# Mutating a nanobody against a Paenibacillus serine/threonine protein kinase

The target is a serine/threonine protein kinase from an unclassified Paenibacillus, possibly a single domain of it.

Target sequence: MSYVKYGIRPEFVERVKLKLKNPAVKDRIKLLVNGITKYDLADRAKVKKLVRNGASILQEKLTDTQEEQLVQFVLSLKIDPNNTFHLIKLWGMFR

Starting nanobody, numbered sequentially along the chain: QVQLVESGGGLVQPGRSLRLSCAASGYTFDILYAAWYRQAPGKQRELVASIGLFNSKKYADSVKGRFTISRDNGKNTVYLQMNSLKPEDTAVYYCNVNGAAYWGQGTQVTVSS

The two are predicted to dock like this:
Amino acid sequence: MSYVKYGIRPEFVERVKLKLKNPAVKDRIKLLVNGITKYDLADRAKVKKLVRNGASILQEKLTDTQEEQLVQFVLSLKIDPNNTFHLIKLWGMFR
Amino acid sequence: QVQLVESGGGLVQPGRSLRLSCAASGYTFDILYAAWYRQAPGKQRELVASIGLFNSKKYADSVKGRFTISRDNGKNTVYLQMNSLKPEDTAVYYCNVNGAAYWGQGTQVTVSS
Repeated sequence: MSYVKYGIRPEFVERVKLKLKNPAVKDRIKLLVNGITKYDLADRAKVKKLVRNGASILQEKLTDTQEEQLVQFVLSLKIDPNNTFHLIKLWGMFR
Repeated sequence: QVQLVESGGGLVQPGRSLRLSCAASGYTFDILYAAWYRQAPGKQRELVASIGLFNSKKYADSVKGRFTISRDNGKNTVYLQMNSLKPEDTAVYYCNVNGAAYWGQGTQVTVSS
């Protein structure tokens, strides 16, 4: 929902959601984020690496601008991966 | 196509050490996630150790303090250092990198007097 204010297009989000219906893609994203902490998600360089590798798994080519928009969006979320409420809210945001 | 080749297994006495290697070829990406599994005869394959993108490591309780997972992205290689080996560690050891769908042949580790 708030991702539009970061310049992220709804069409891109819907395309990603469709690709994540593929179990193989979903599983690789789960492995990518395995063991990620809230401190990792507050670190710009680590978030940039996550965004780049996530895009590669999803077969999405990002411009430098698109990459930065996604990095800033992820940083803004302040997600704690061990907090179930945060994960539920995140899932609801992209339904 | 990605190929995984495990090596470094062998027959050793209890208390000795082995270092397993897993060479990944055909990769154009960093190793984002890697894991070592093992399977003893008549048992299900079990996760032994894993390492995530930012070096978060996990171990099965049975190997904690004795085994260490690591990686060298420059060589596209994942390692398992196995110290203080016990007969219970006898198994075929397999690696998995970035969720590859296929398994290699594995490397046999036998710990016996």

All structures and binding effects here are computed predictions, not experimental measurements.

## L53W and S56T

When L53W and S56T are introduced into the starting design, predicted binding declines sharply. In the binder's CDR2 loop, L53 originally packs against the target's K49 and L50, and S56 against the target's G35. The mutant has no reliable pose, so its contacts are unknown. Both replacements add bulk, and either could crowd the interface.

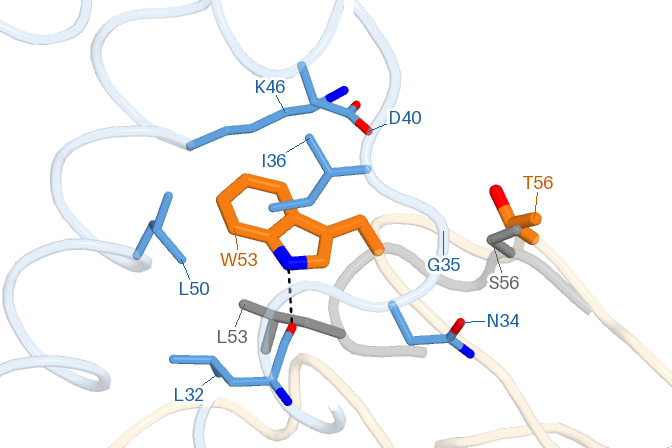
L53W and S56T with target residues including G35 and L50, with old side chains in gray, new ones in orange and the target's residues in blue. These views use one predicted model apiece and draw its polar contacts as dashes; a bond that most other predictions lack is treated as absent in the text.

## Y33F and L53V

For Y33F with L53V, the computed verdict is strongly unfavorable. The binder's Y33, in CDR1, normally rests on the target's L31 and N34. Phenylalanine removes its hydroxyl, while valine shortens the side chain facing the target's K49 and L50. Both changes are conservative, yet the mutant cannot be placed with confidence, and their effects cannot be separated.

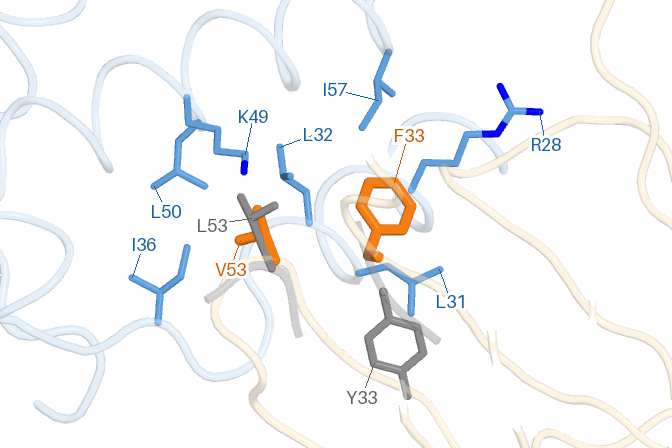
Y33F and L53V with target residues including L31, K49 and L50.

## Y33W

Here Y33W keeps predicted binding about steady. Tryptophan covers the target's L31 and N34 just as tyrosine does, although the binder's L53 loses contact with the target's L50. The site seems to accept a larger aromatic ring without rewarding it, and the working design keeps Y33.

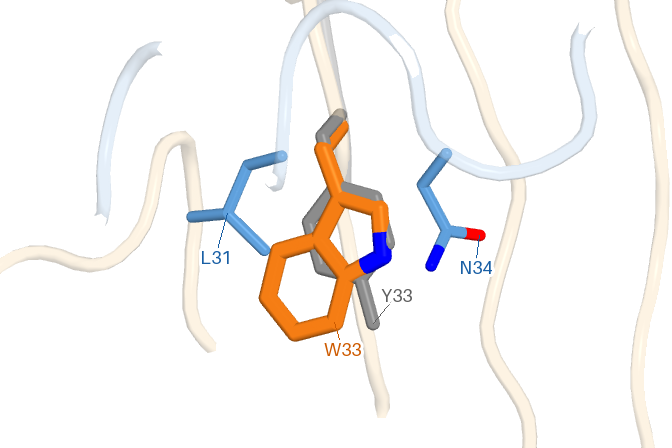
Y33W with the target's L31 and N34.

## G52H and F54E

Compared with the working design, G52H with F54E is computed to be very negative for binding. The binder's G52 only grazes the target's N34, but F54 lies among the target's I36, D40, K46 and L50. No dependable pose emerges for the mutant. Glutamate would remove a broad nonpolar surface and bring negative charge near D40, although the added bulk of histidine may also matter.

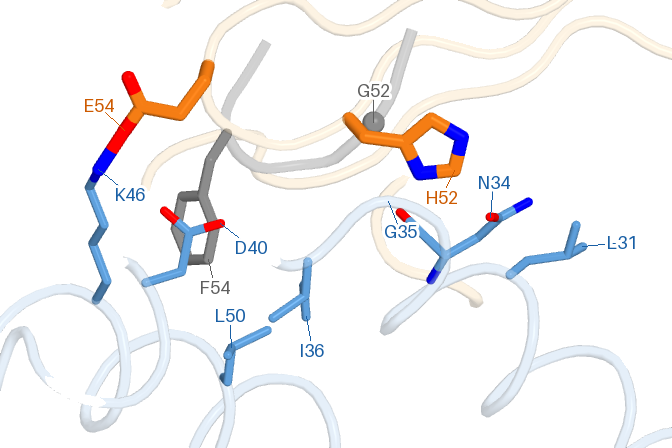
G52H and F54E with target residues including N34, I36, D40 and L50.

## F54W

With F54W alone, the nanobody is predicted to bind more loosely. The packing of phenylalanine against the target's I36, D40, K46 and L50 gives way to an uncertain pose. Tryptophan is also aromatic, so this site probably selects for size and shape as well as ring chemistry.

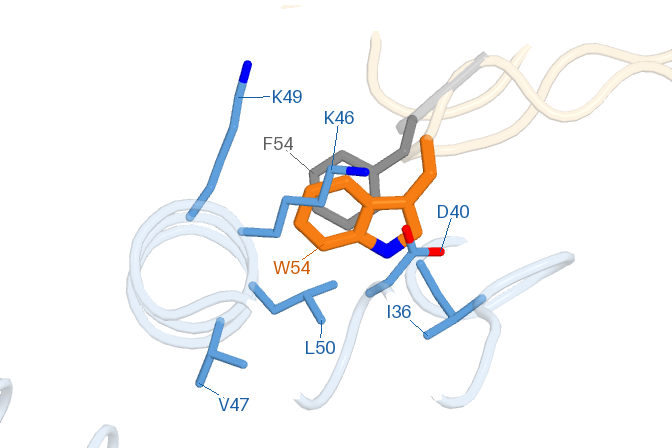
F54W laid onto the earlier design's pose, with target residues including I36, D40, K46 and L50.

## F29W and F54W

F29W together with F54W makes modelled binding deteriorate greatly. The binder's F29, in CDR1, has no stable target contact beforehand, and the mutant has no trustworthy pose. The loss exceeds that of F54W alone, suggesting that W29 adds a cost, though the contacts do not show how.

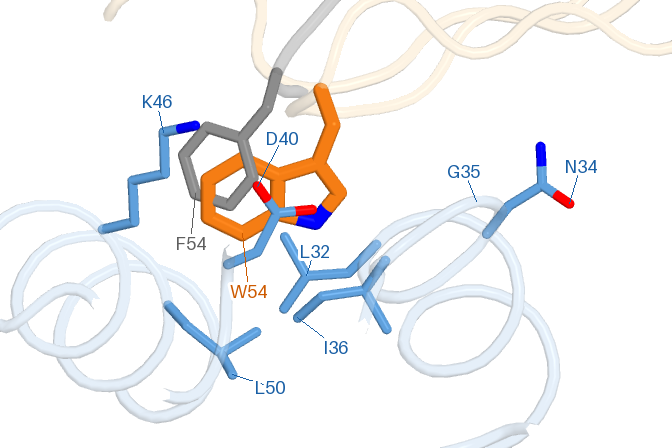
F54W with target residues including I36, D40, K46 and L50.

## L53D

When L53D is introduced, predicted binding falls steeply. Leucine's packing on the target's K49 and L50 is replaced by no well-defined arrangement. A nearby lysine might seem to invite an acid, but lysine also has a long hydrocarbon stem. Together with L50, that stem probably forms a surface better suited to a nonpolar partner.

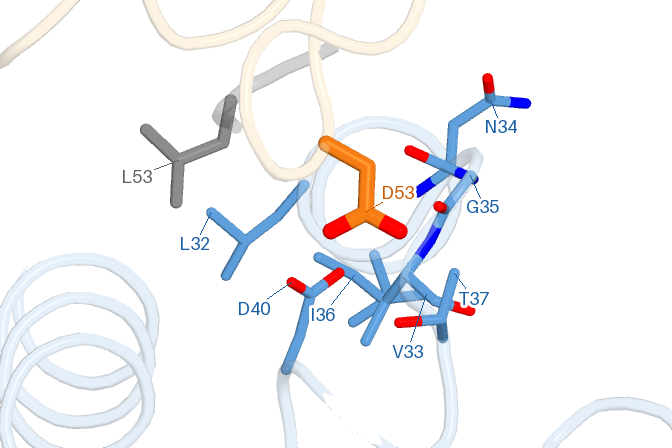
L53D laid onto the earlier design's pose, with target residues including L32, N34, I36 and D40.

## G52Q and L53I

For G52Q with L53I, the predicted effect on binding is roughly neutral. The binder's Q52 packs on the target's N34 and hydrogen-bonds to it, while I53 retains leucine's contacts with the target's K49 and L50. However, the binder's Y33 leaves N34, and its S56 leaves the target's G35. Gains and losses may cancel, and neither mutation is kept from this mutant.

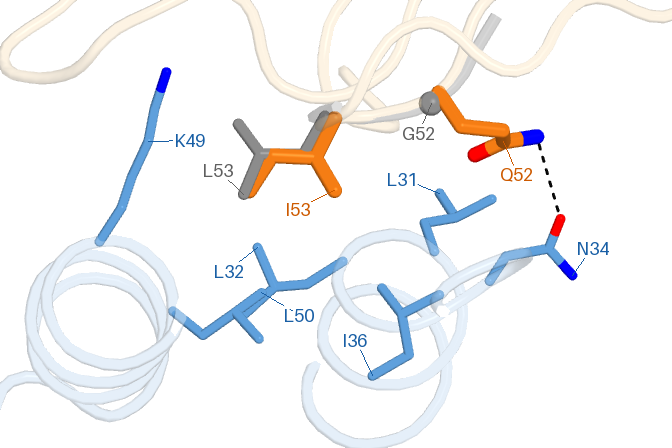
G52Q and L53I with target residues including N34, K49 and L50.

## S56V

Here S56V lowers predicted binding drastically. The binder's serine sits against the target's G35, whereas the valine mutant has no credible pose. A glycine exposes mostly polar backbone, which may be a poor match for a branched side chain that cannot form hydrogen bonds.

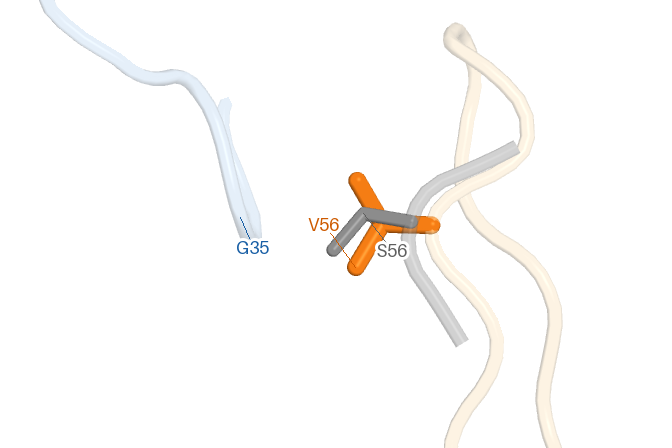
S56V with the target's G35.

## Y33N and L53Y

Against the working design, Y33N with L53Y gives a strongly negative computed outcome. Asparagine removes the ring that covers the target's L31 and N34, and tyrosine puts a ring where leucine meets the target's K49 and L50. The resulting pose is unreliable, and either change could be responsible.

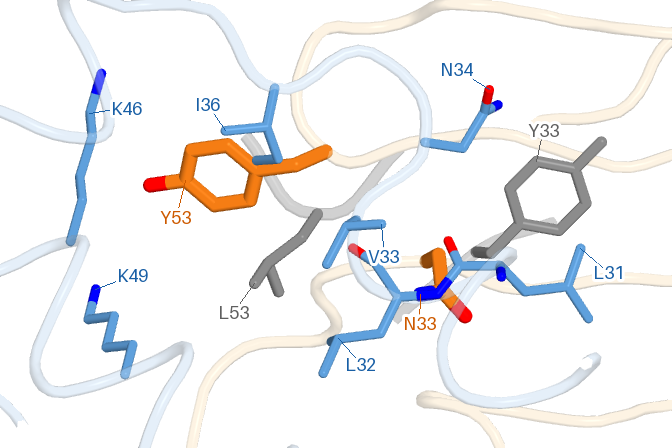
Y33N and L53Y with target residues including L31, N34 and K49.

## D30S and Y33R

With D30S and Y33R, the binder is expected to hold the target more loosely. Its D30, in CDR1, only brushes the target's K49, while Y33 packs on the target's L31 and N34. The mutant's placement is uncertain. Trading that ring for a flexible, charged chain is a plausible cost, but serine's share is unknown.

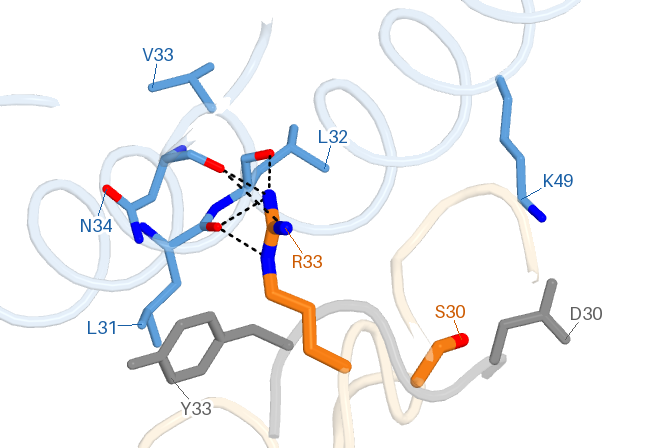
D30S and Y33R with target residues including L31, N34 and K49.

## Y33L and L53K

Y33L combined with L53K leaves modelled binding far below that of the working design. Again no convincing pose is found. Leucine lacks tyrosine's flat face for the target's L31 and N34, and lysine would bring positive charge beside the target's K49. Both could contribute.

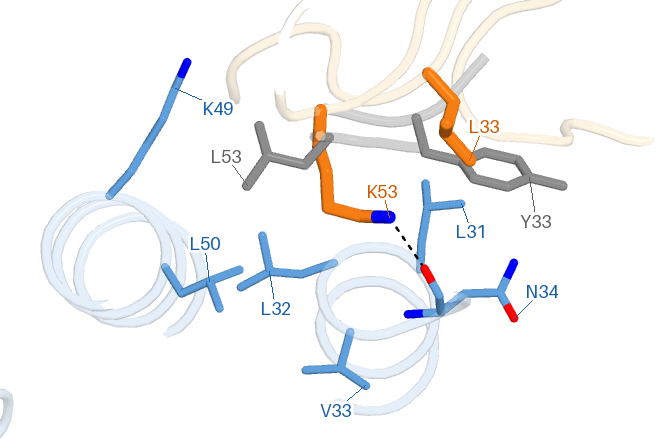
Y33L and L53K with target residues including L31, N34, K49 and L50.

## F29I and S56N

When F29I and S56N are introduced, predicted binding holds about steady. Neither phenylalanine nor isoleucine at binder position 29 makes a lasting target contact. N56 keeps serine's packing on the target's G35 and adds a hydrogen bond to the backbone of the target's N34. A polar amide thus appears compatible with this loop, but the pair brings no clear gain and is not retained.

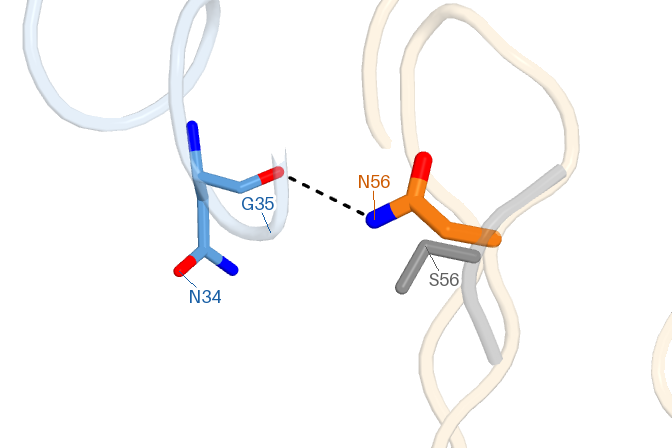
S56N with the target's N34 and G35.

## L53I

For L53I alone, the computed verdict is favorable, and the mutant becomes the working design. Isoleucine meets the same target residues as leucine, K49 and L50, so the contacts do not explain the gain. Branching closer to the backbone may improve the fit at equal volume. The result also suggests that G52Q offset this benefit in the earlier pair.

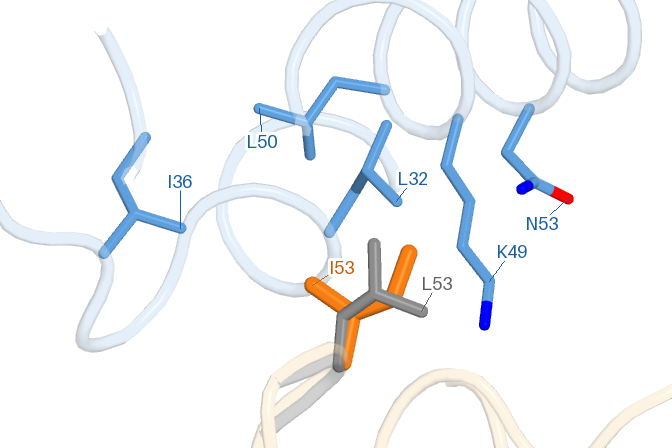
L53I with target residues including K49, L50 and N53.

## D30Q and L32F

Here D30Q with L32F raises predicted binding greatly, and both are carried forward. In CDR1, the binder's L32 packs on the target's L32 and N53. F32 instead spans the target's L31, L32 and I57, a hydrophobic helical patch well suited to a broad ring. The binder's D30 has no persistent contact in the preceding design, and Q30 only lightly touches the target's K49 and N53. The contacts point toward F32, but this mutant alone cannot divide the credit.

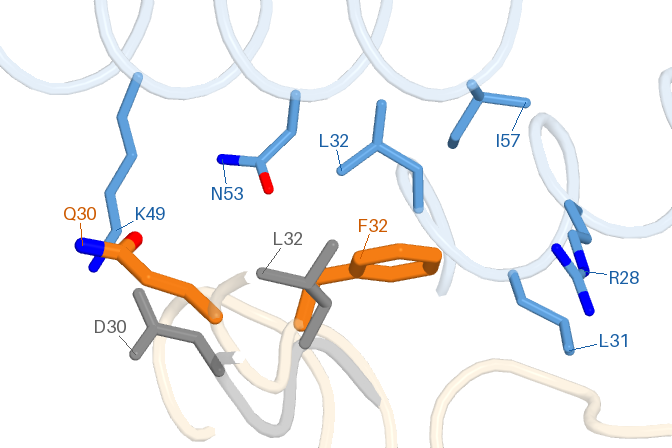
D30Q and L32F with target residues including L31, L32, K49, N53 and I57.

## F32L

Compared with the new working design, the reversion F32L is computed to be very negative for binding. Leucine touches only the target's N53, giving up the ring's packing on the target's L31, L32 and I57. Because the binder's Q30 is still present, this mutant isolates the importance of F32, which stays in the working design.

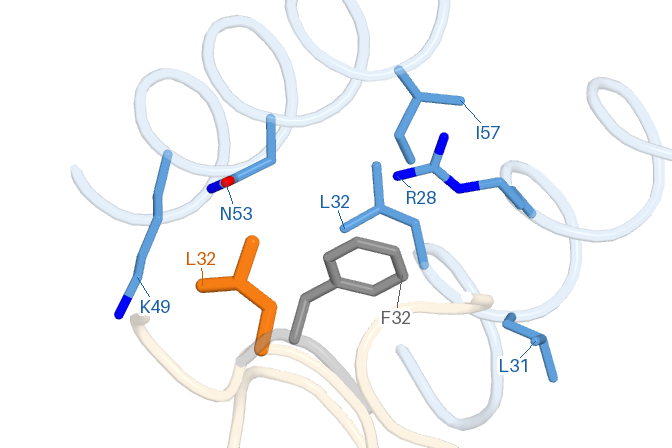
F32L with target residues including L31, L32, N53 and I57.

## F54Y and K58L

With F54Y and K58L, the nanobody is predicted to bind less tightly, so neither is kept. Y54 still packs on the target's D40, K46 and L50, adds K49, and hydrogen-bonds to the K46 backbone, but it loses the target's I36. In CDR2, L58 gives up lysine's faint contact with the target's N34. The binder's S56 also loses a hydrogen bond that it makes to the target's G35 backbone in the working design. The new bond apparently fails to repay these losses, though neither mutation can be blamed alone.

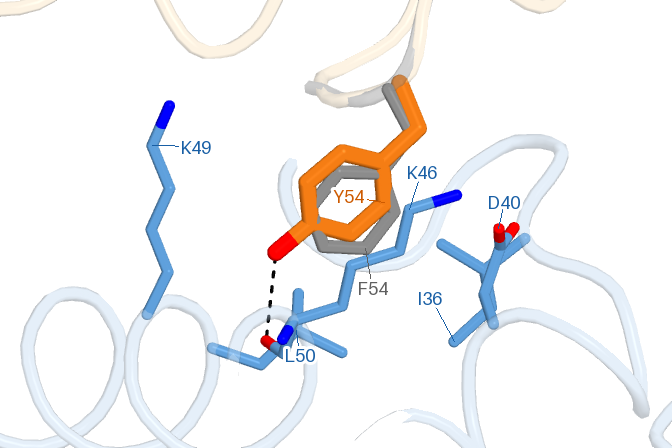
F54Y with the target's I36, D40, K46, K49 and L50.

## I53W

I53W makes modelled binding deteriorate severely. Isoleucine's packing on the target's K49 and L50 gives way to an unresolved pose. Since tryptophan is the only change, hydrophobicity is evidently not enough here, and the large ring probably does not fit. The working design keeps I53.

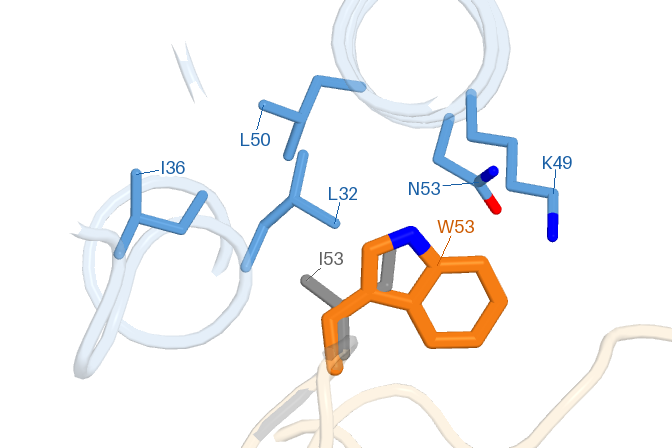
I53W with target residues including K49, L50 and N53.

## T28V and G52N

When T28V and G52N are introduced, predicted binding improves, and both are adopted. The binder's N52 hydrogen-bonds to the backbone of the target's N34, which glycine barely reaches. Position 28, in CDR1, makes no stable contact before or after, but the neighboring F29 now packs on the target's N53 and S56. Meanwhile, the binder's own S56 loses its packing and hydrogen bond at the target's G35. The short amide may suit this space better than glutamine, although V28 could also contribute by shifting CDR1.

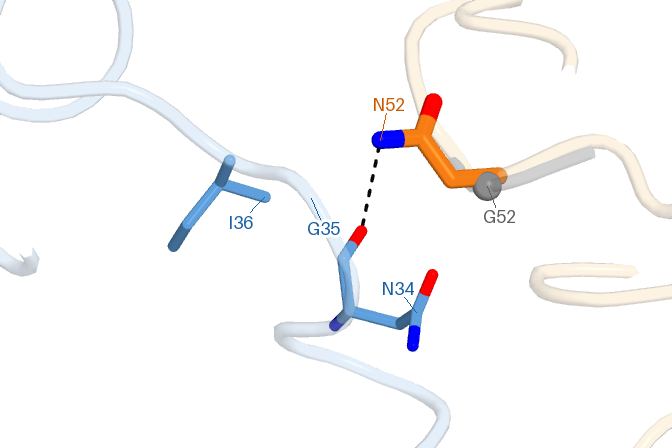
G52N with the target's N34, G35 and I36.

## What the target asks of a binder

The best design carries T28V, D30Q, L32F, G52N and L53I. It has a confidently modelled interface and is predicted to bind far better than the starting nanobody.

Final sequence: QVQLVESGGGLVQPGRSLRLSCAASGYVFQIFYAAWYRQAPGKQRELVASINIFNSKKYADSVKGRFTISRDNGKNTVYLQMNSLKPEDTAVYYCNVNGAAYWGQGTQVTVSS

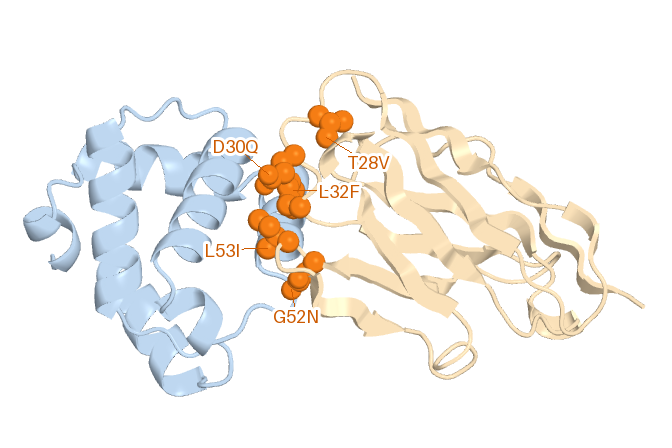
The whole final complex, with the target in pale blue, the binder in pale orange and side chains that differ from the start as orange spheres.

The predictions favor closely fitted nonpolar side chains at the center of the interface. These are phenylalanine at binder position 32 for the target's L31, L32 and I57, isoleucine at 53 for the target's K49 and L50, and phenylalanine at 54 for the target's I36, D40, K46 and L50. At binder position 33, tyrosine or tryptophan covers the target's L31 and N34.

Around this core, the favored design places N52 against the target's N34 backbone, hydrogen-bonds Q30 to the target's N53, and rests F29 on the target's N53 and S56. The separate worth of these contacts is untested.

The predictions disfavor leucine at binder position 32, aspartate or tryptophan at 53, tryptophan at 54 and valine at 56. Nonaromatic residues at 33 also fare poorly, though only paired mutants test them. An added hydrogen bond does not by itself ensure better predicted binding, especially when existing packing is lost.